# A helical minibinder against a Planctomycetia glyoxalase

The surface covered by the binder was a patch of β-strands, bordered by loops and short stretches of helix, on a glyoxalase from Planctomycetia. Its side chains were a mixture of aliphatic, aromatic and polar groups. The binder was a 63-residue miniprotein with two helices.

Target sequence: MQRREMLLTPFGLLAATAIGEQTLAALVDGDKDKKEYLIKECGLTYDHLGIPTDQEMKWDTYLDNLKIHIQEYENDPFGIEWMKFESGCPLPEIIQKRPHVAFVVNDIEKAAKGFEMLVPISEPRPGMKTCFIVHKGIGIEFVVRAK

Starting binder: SERAREQIRSLRSALRALDNRIRPLERRIAGGDASPEERETLKSLRTIKSIARDFLRDVEAEA

A model of the two together, with the target as the first chain:
Amino acid sequence: MQRREMLLTPFGLLAATAIGEQTLAALVDGDKDKKEYLIKECGLTYDHLGIPTDQEMKWDTYLDNLKIHIQEYENDPFGIEWMKFESGCPLPEIIQKRPHVAFVVNDIEKAAKGFEMLVPISEPRPGMKTCFIVHKGIGIEFVVRAK
Amino acid sequence: SERAREQIRSLRSALRALDNRIRPLERRIAGGDASPEERETLKSLRTIKSIARDFLRDVEAEA
């Protein structure tokens, strides 16, 4: 009862659930098949790299609700979204302290299915839906933009 | 395709930017000067680099 049931009670159930959810999300099999599903069925396309910074720079945008100064990746020579978080930002510490990578998808709910949700689907800007999932200890952002 | 070429350019730029942040942290770790927070930052950067490289490989194979 001890070893297997302890792995299956609080932490083990979460680990087994995460493994089961990843298997379910791969309507094909394995991590390779999940990537192919994201690319072929969800239209996974690289969008940007987001990096937190404490350095001052010319900020393009201030997201008042989130307390984030942004230098937009379109204006950066390397396509980096630079972010400075003010006190009171409601986002998880992982998003505020660590870099993230973002992908455009054609269906955010479909792409996020089977992953651990870090930031729920929201619309931080008009016409832009995003969420963050957790993958290997970092945030992956899925983005859908209105036409 | 043009979409694939755009992704390849963006991913290669991101990989260069990642290396520019990774290499200094690796030097600090090798010198015994890195804090626990710096070690976690390096781990995060390497994870993102691995993801970006794997995706780049897939885009190049489809091209």
């Amino acid at each position: 009862m001890q070893r297997r049931e302890m792995l299956l009670t609080p932490f083990g159930l979460l680990a087994a659930t995460a493994i089961g959810e990843q298997t379910l999300a791969a309507l094909v099999d394995g991590d390779k098949d999940k990537k192919e599903y994201l690319i072929k069925e969800c239209g996974l396309t690289y969008d940007h790299l987001g990096i937190p910074t404490d350095q001052e720079m010319k900020w393009d945008t201030y997201l008042d609700n989130l307390k984030i100064h942004i230098q937009e990746y379109e204006n950066d020579p390397f396509g980096i979204e630079w972010m400075k978080f003010e006190s009171g930002c409601p986002l998880p510490e992982i998003i505020q302290k660590r870099p993230h990578v973002a992908f455009v998808v054609n269906d955010i709910e479909k792409a996020a299915k089977g992953f651990e949700m870090l930031v729920p689907i929201s619309e931080p800007r008009p016409g832009m839906k995003t969420c963050f999932i957790v993958h290997k200890g970092i945030g992956i952002e899925f983005v859908v933009r209105a036409k | 395709s043009e979409r694939a070429r755009e992704q390849i350019r963006s991913l290669r730029s991101a990989l260069r930017a990642l290396d520019n942040r990774i290499r200094p942290l690796e030097r600090r770790i090798a010198g015994g000067d890195a804090s626990p927070e710096e070690r976690e930052t390096l781990k995060s950067l390497r994870t993102i680099k691995s993801i970006a490289r794997d995706f780049l490989r897939d885009v190049e194979a489809e091209a």

All structures and outcomes here were computed rather than measured, with each mutation judged by how a prediction rated the resulting interface. Each design was made from the best one so far, called the reference, and compared with it. Mutations were always in the binder, and residues of the other chain are identified as the target's.

## Along both binder helices

Design 1 changed L to K at position 45, in the second helix. The starting binder could not be placed on the target with confidence, so L45 had no dependable contacts to describe. The design ranked worse, and its placement remained uncertain. Lysine puts a charge where leucine offers only hydrocarbon, which might be costly on a binding face, but there was no reliable structure against which to check that idea.

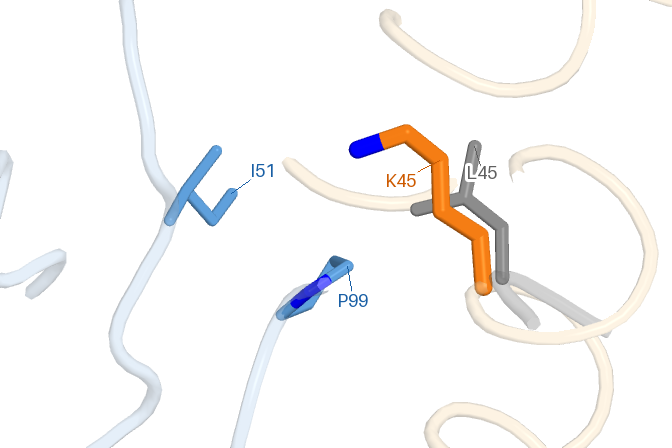
L to K at binder position 45 near the target's I51 and P99, with the old side chain in gray, the new one in orange and target residues in blue. Dashes in these pictures mark polar contacts in a single prediction; the text goes by what most predictions agree on, which may be fewer bonds.

Design 2 paired R to Y at position 3 with Q to N at position 7, both early in the first helix and neither with a known partner. The ranking stayed about level, and the complex was still unsettled. Trading a charge for an aromatic ring while shortening an amide made no evident difference, and the starting binder remained the reference.

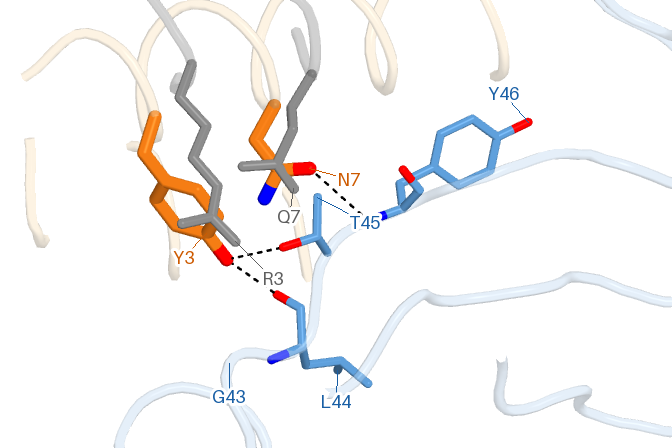
R to Y at position 3 and Q to N at position 7, with the target's G43, L44, T45 and Y46.

Design 3 combined Q to R at position 7 with E to Q at position 62, near the end of the second helix. Again, the old residues had no contacts that could be trusted. This pair ranked worse and left the placement unresolved. Both mutations made the binder more positive, but neither the charge nor either single position could be identified as the cause.

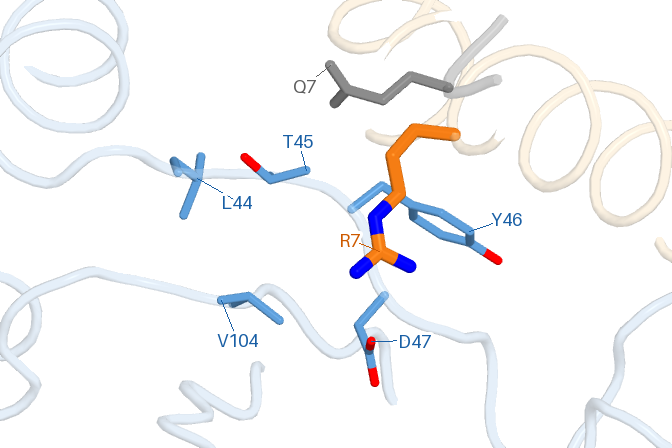
Q to R at position 7, near the target's L44, T45, Y46, D47 and V104.

## The second helix and its surroundings

Design 4 changed S to T at position 44, where the serine in the second helix had no established partner. It ranked far better and became the reference. The binder now took up a well-defined position, with T44 resting against the target's P99 and I138. Threonine keeps serine's hydroxyl and adds a methyl group, which plausibly gave the helix a snug fit against those nonpolar side chains. With the complex defined, mutations could be read against specific contacts.

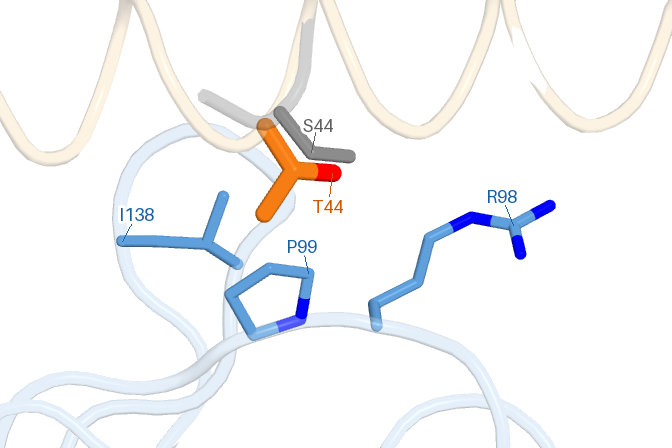
S to T at position 44, beside the target's R98, P99 and I138.

In design 5, the mutation was L to F at position 45. In the new reference, this leucine lay against the target's P99. The result ranked far worse, and the binder no longer had a reliable placement. Phenylalanine is hydrophobic too, so the likely difficulty was shape: a broad, rigid ring may not have fitted the space that leucine occupied.

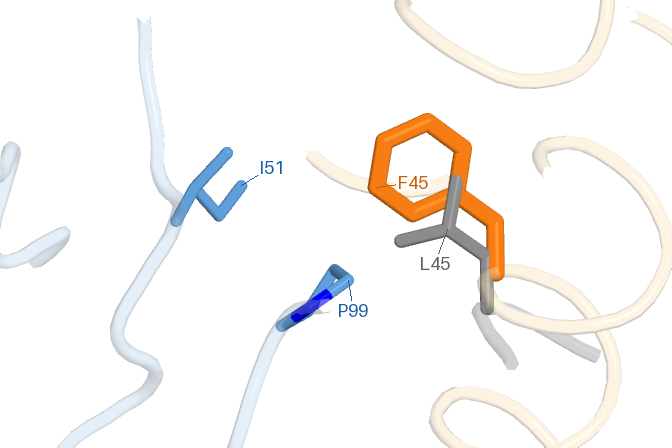
L to F at position 45, with the target's I51 and P99.

Design 6 changed V to T at position 59, a site late in the second helix that made no lasting contact with the target. It ranked worse. The threonine did not engage the target either, so the contacts did not explain the result. One possibility was that exchanging a methyl for a hydroxyl disturbed packing within the binder.

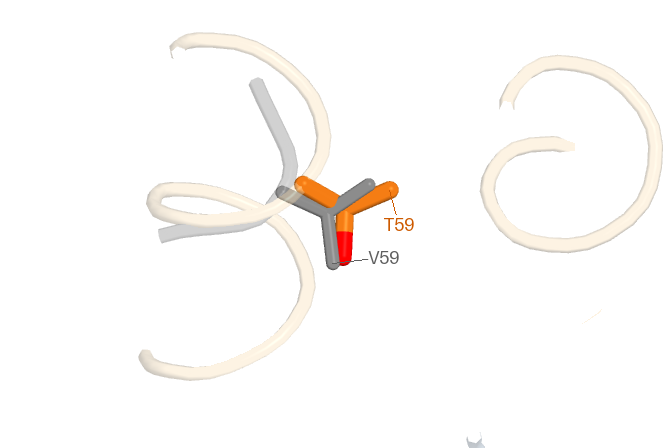
V to T at position 59, with no target residue close enough to be drawn.

Design 7 introduced D to N at position 54, where the aspartate in the second helix only grazed the target's K35. The ranking was far worse, and the complex became uncertain. Asparagine is nearly the same size as aspartate but is neutral. Attraction to the lysine may therefore have mattered even without close contact, although so light a touch was thin evidence for so large an effect.

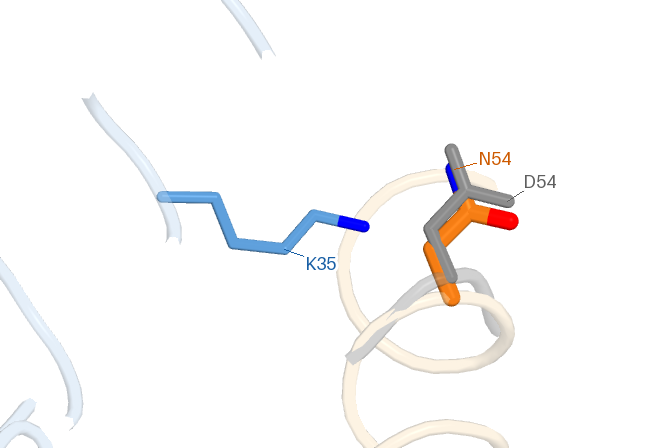
D to N at position 54, near the target's K35.

For design 8, the change was E to Q at position 37, near the start of the second helix. The glutamate formed a salt bridge with the target's R98. This design ranked far worse, with no dependable placement. Glutamine has glutamate's reach and can form hydrogen bonds, but it cannot form an ion pair, which suggested that the negative charge was what this position supplied.

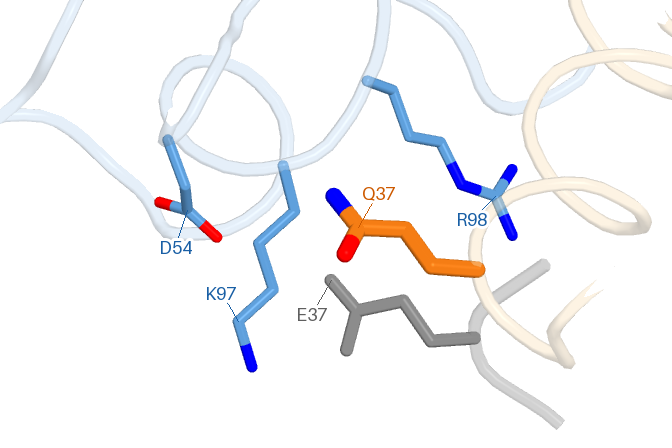
E to Q at position 37, with the target's D54, K97 and R98.

Design 9 changed E to Y at position 40, about one helical turn further on, where the glutamate brushed the same target arginine, R98. It ranked far worse, and the prediction could no longer settle the binder on the target. The mutation both removed an acid near R98 and added a bulky ring, so lost attraction and crowding were each plausible.

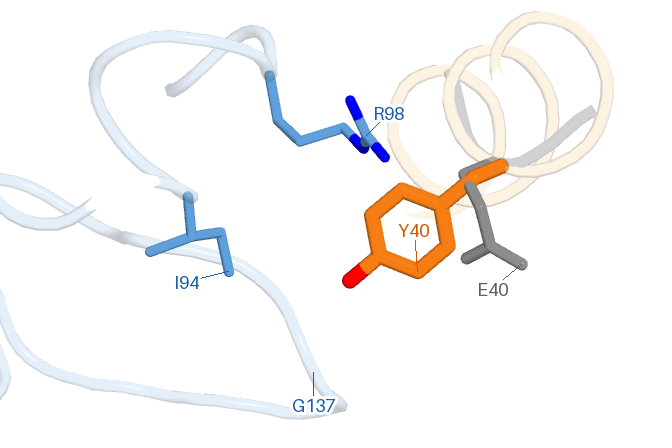
E to Y at position 40, with the variant laid onto the reference pose near the target's I94, R98 and G137.

Design 10 carried R to K at position 28 and T to S at position 44. R28, in the first helix, had no regular partner on the target, while T44 sat against the target's P99 and I138. Together they ranked far worse, and the defined placement disappeared. The return to serine was the likelier cause, because it undid the one mutation that had defined the complex in design 4. A contribution from K28 could not be excluded.

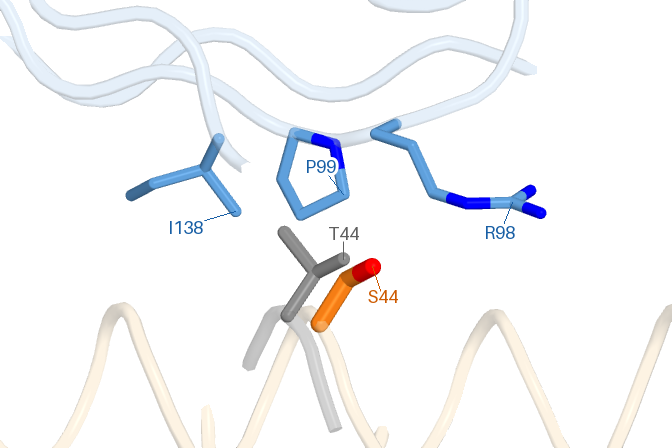
T to S at position 44, beside the target's R98, P99 and I138.

## From the target's R98 loop to its F78 loop

Design 11 changed E to D at position 37, the residue that was salt-bridged to the target's R98. It ranked better and became the reference, carrying T44 and D37 forward. The aspartate kept the salt bridge, while elsewhere the binder's S13 lost a hydrogen bond to the backbone of the target's F78. Read alongside design 8, this suggested that the position needed an acid. The shorter, less flexible one may have held the charge in a more suitable place, though the contacts alone did not show why it was preferred.

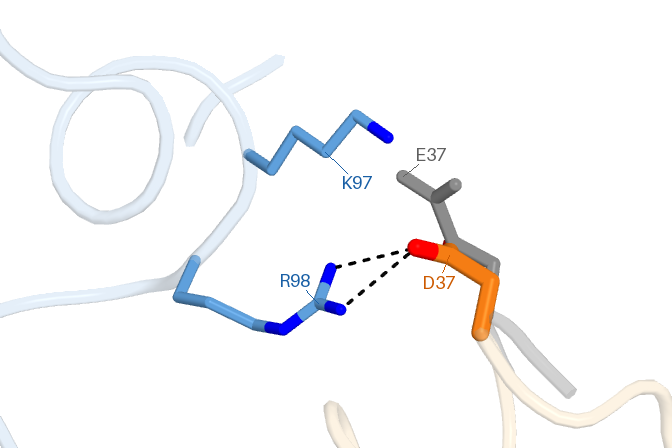
E to D at position 37, with the target's K97 and R98.

Design 12 made two mutations in the first helix, L to M at position 11 and A to W at position 17. L11 leaned on the target's Y46, and A17 nestled against the target's F78 and I80. The pair ranked far worse, leaving the complex ill-defined. An alanine already in contact with the target may leave little room for tryptophan, so crowding was a reasonable suspect. However, the methionine was never tested separately.

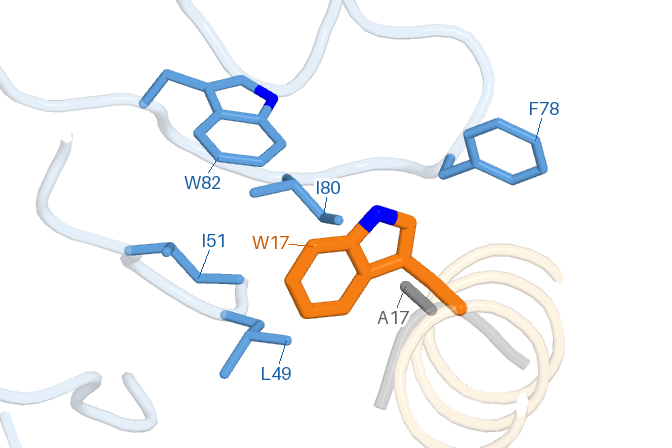
A to W at position 17, among the target's L49, I51, F78, I80 and W82.

Design 13 joined L to I at position 11 with I to H at position 48. Besides the contact between L11 and the target's Y46, this involved the middle of the second helix, where I48 was surrounded by the target's L49, P99, H100, V101 and I138. It also ranked far worse and could not be placed with confidence. A polar, flat histidine probably suited that mostly nonpolar hollow poorly. Still, this design and the previous one both replaced L11, so the leucine's loss could have contributed to both results.

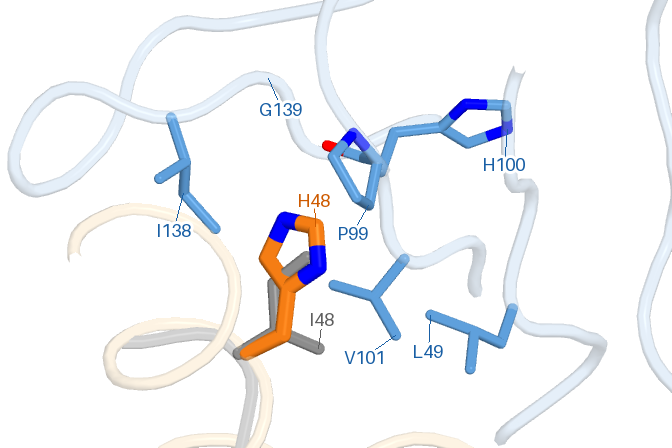
I to H at position 48, with the variant laid onto the reference pose among the target's L49, P99, H100, V101, I138 and G139.

In design 14, the mutation was S to K at position 13, where the serine in the first helix touched the target's F78. This one ranked better, and K13 joined T44 and D37 in the reference. The lysine also lay against F78. Its long hydrocarbon stem could plausibly cover more of the aromatic ring while leaving the charged tip in water. Lysine also favors a helix more than serine does, which may have helped.

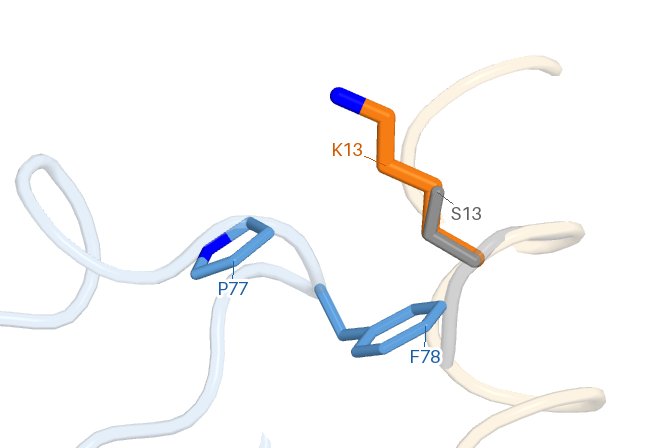
S to K at position 13, beside the target's P77 and F78.

## The target's strands and their bordering loops

Design 15 combined S to K at position 10 with F to L at position 55. S10 touched the target's Y46, and F55, late in the second helix, spread across the target's I39, L44, Y46 and F103. The ranking was essentially unchanged, so the reference stayed. K10 retained the contact with Y46, whereas L55 kept I39 and F103 but no longer reached L44 or Y46. The binder's E40 also settled against the target's R98. Either both mutations were tolerated or their effects offset each other.

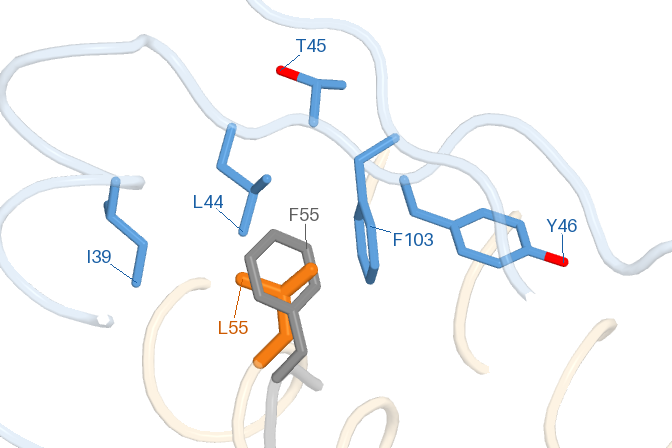
F to L at position 55, with the target's I39, L44, T45, Y46 and F103.

Design 16 revisited L to F at position 45, now with D37 and K13 present. The leucine still rested on the target's P99. Once more the mutation ranked far worse, although this time the complex stayed defined. F45 touched P99 and also reached the target's I51, while the binder's R21 lost its own contact with I51. The ring may have displaced a neighbor from the other helix, so gaining a contact at one position did not amount to a better interface.

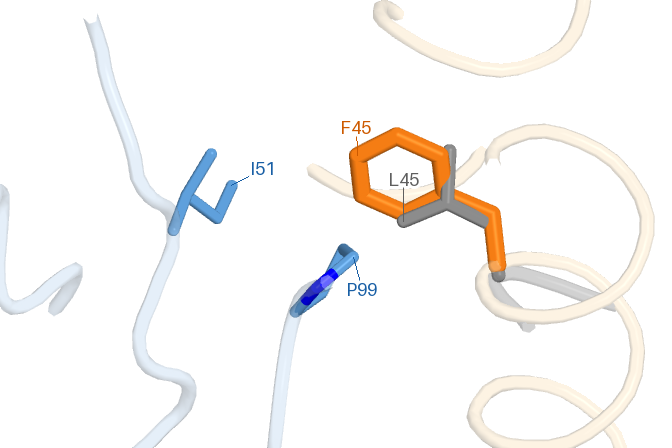
L to F at position 45 in design 16, with the target's I51 and P99.

Design 17 paired T to N at position 41 with F to L at position 55. T41, in the second helix, lay against the target's P99, and F55 covered the target's I39, L44, Y46 and F103. It ranked about even with the reference and was not carried forward. N41 exchanged the proline contact for a hydrogen bond to the target's R98, L55 again kept only I39 and F103, and the binder's T47 came against the target's K136. A second level result with L55 suggested that a smaller hydrophobic residue could serve there, although it was never tested alone.

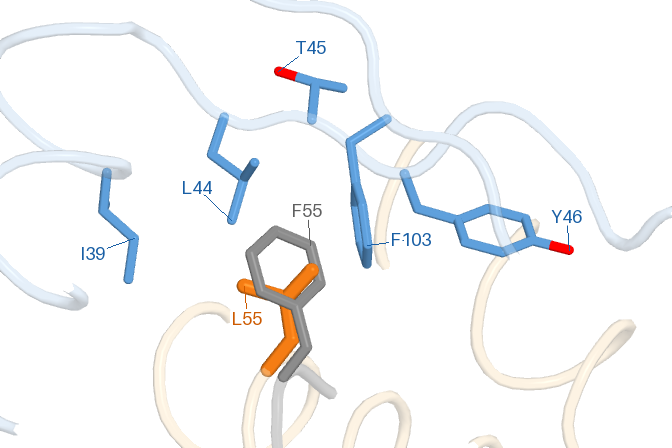
F to L at position 55 in design 17, among the target's I39, L44, T45, Y46 and F103.

Design 18 changed T to V at position 44, where threonine sat against the target's P99 and I138. The ranking was far worse, and the binder's placement became unreliable. Valine has nearly threonine's shape, with a methyl in place of the hydroxyl, so nonpolar packing alone could not account for the preference. Since serine had also fared poorly, the site seemed to need both the methyl and the hydroxyl. The contacts with the target did not reveal what the hydroxyl was doing.

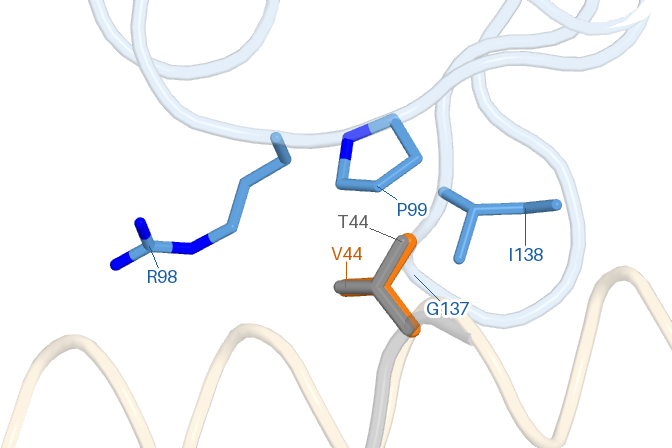
T to V at position 44, with the variant laid onto the reference pose near the target's R98, P99, G137 and I138.

Design 19 made two mutations a turn apart in the first helix, A to G at position 17 and R to Q at position 21. A17 touched the target's F78 and I80, and R21 lay across the target's I51 and W82. The combination ranked better and became the reference. G17 only skimmed F78 and I80, while Q21 kept the contacts with I51 and W82. Smaller residues may have let the helix sit more comfortably, and the neutral glutamine may have suited that nonpolar surface. Glycine usually destabilizes a helix, however, and neither mutation could be credited individually.

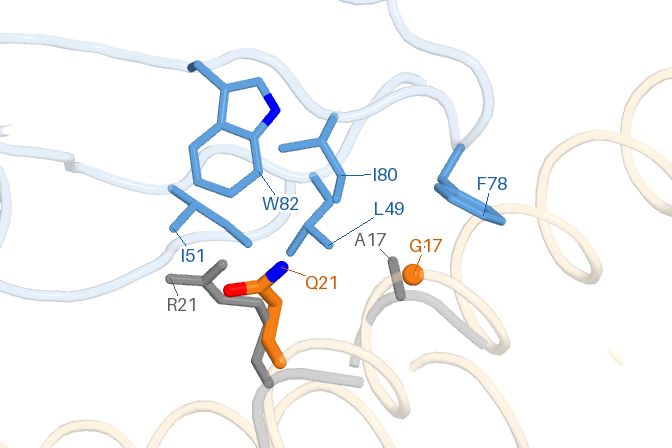
A to G at position 17 and R to Q at position 21, with the target's L49, I51, F78, I80 and W82.

## The whole interface

Design 19 was the best overall. It ranked far better than the starting binder and had a confidently predicted interface. It differed from the start by S to K at position 13, A to G at position 17, R to Q at position 21, E to D at position 37 and S to T at position 44.

Final binder: SERAREQIRSLRKALRGLDNQIRPLERRIAGGDASPDERETLKTLRTIKSIARDFLRDVEAEA

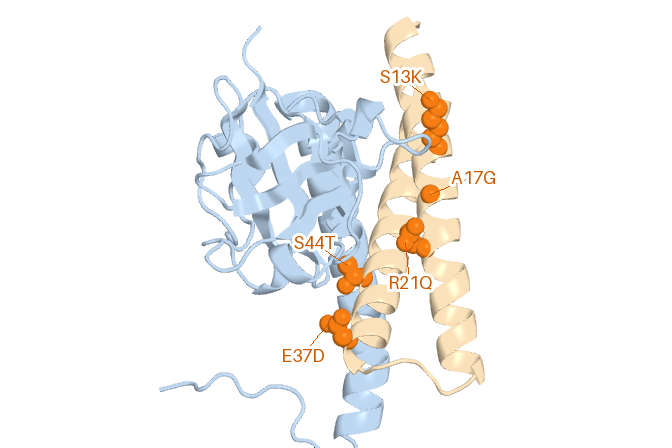
The whole final complex, with the target in pale blue, the binder in pale orange and the side chains that differ from the start as orange spheres.

The predictions favored a closely fitted second helix against the target's P99 and I138. Binder position 44 called for threonine specifically, and position 45 preferred leucine to either lysine or phenylalanine. I48 filled the neighboring nonpolar hollow, flanked by the binder's T41, T47 and I51, and was best kept aliphatic on the limited evidence available. Further along, a hydrophobic residue at position 55, phenylalanine or apparently leucine, covered the target's I39 and F103.

Toward the ends of that helix, the predictions favored acids facing the target's basic residues. Position 37 did best with aspartate paired with the target's R98, and E40 nearby was better kept than replaced with tyrosine. Near the target's K35, D54 was preferred to asparagine, and the binder's D58 formed a salt bridge that was never tested.

On the first helix, the favored arrangement placed Q7, S10, L11 and A14 along the target's Y46, with lysine at position 13 against the target's F78. L18 met the target's L49, and glycine at 17 together with glutamine at 21 suited the surface around the target's I80, I51 and W82. The changes to avoid, according to the predictions, were neutralizing the acids at 37 and 54, replacing T44 with serine or valine, and putting a phenylalanine ring at 45. Threonine at 59 was also disfavored, and with less certainty so were bulk at 17, polarity at 48 and the loss of L11.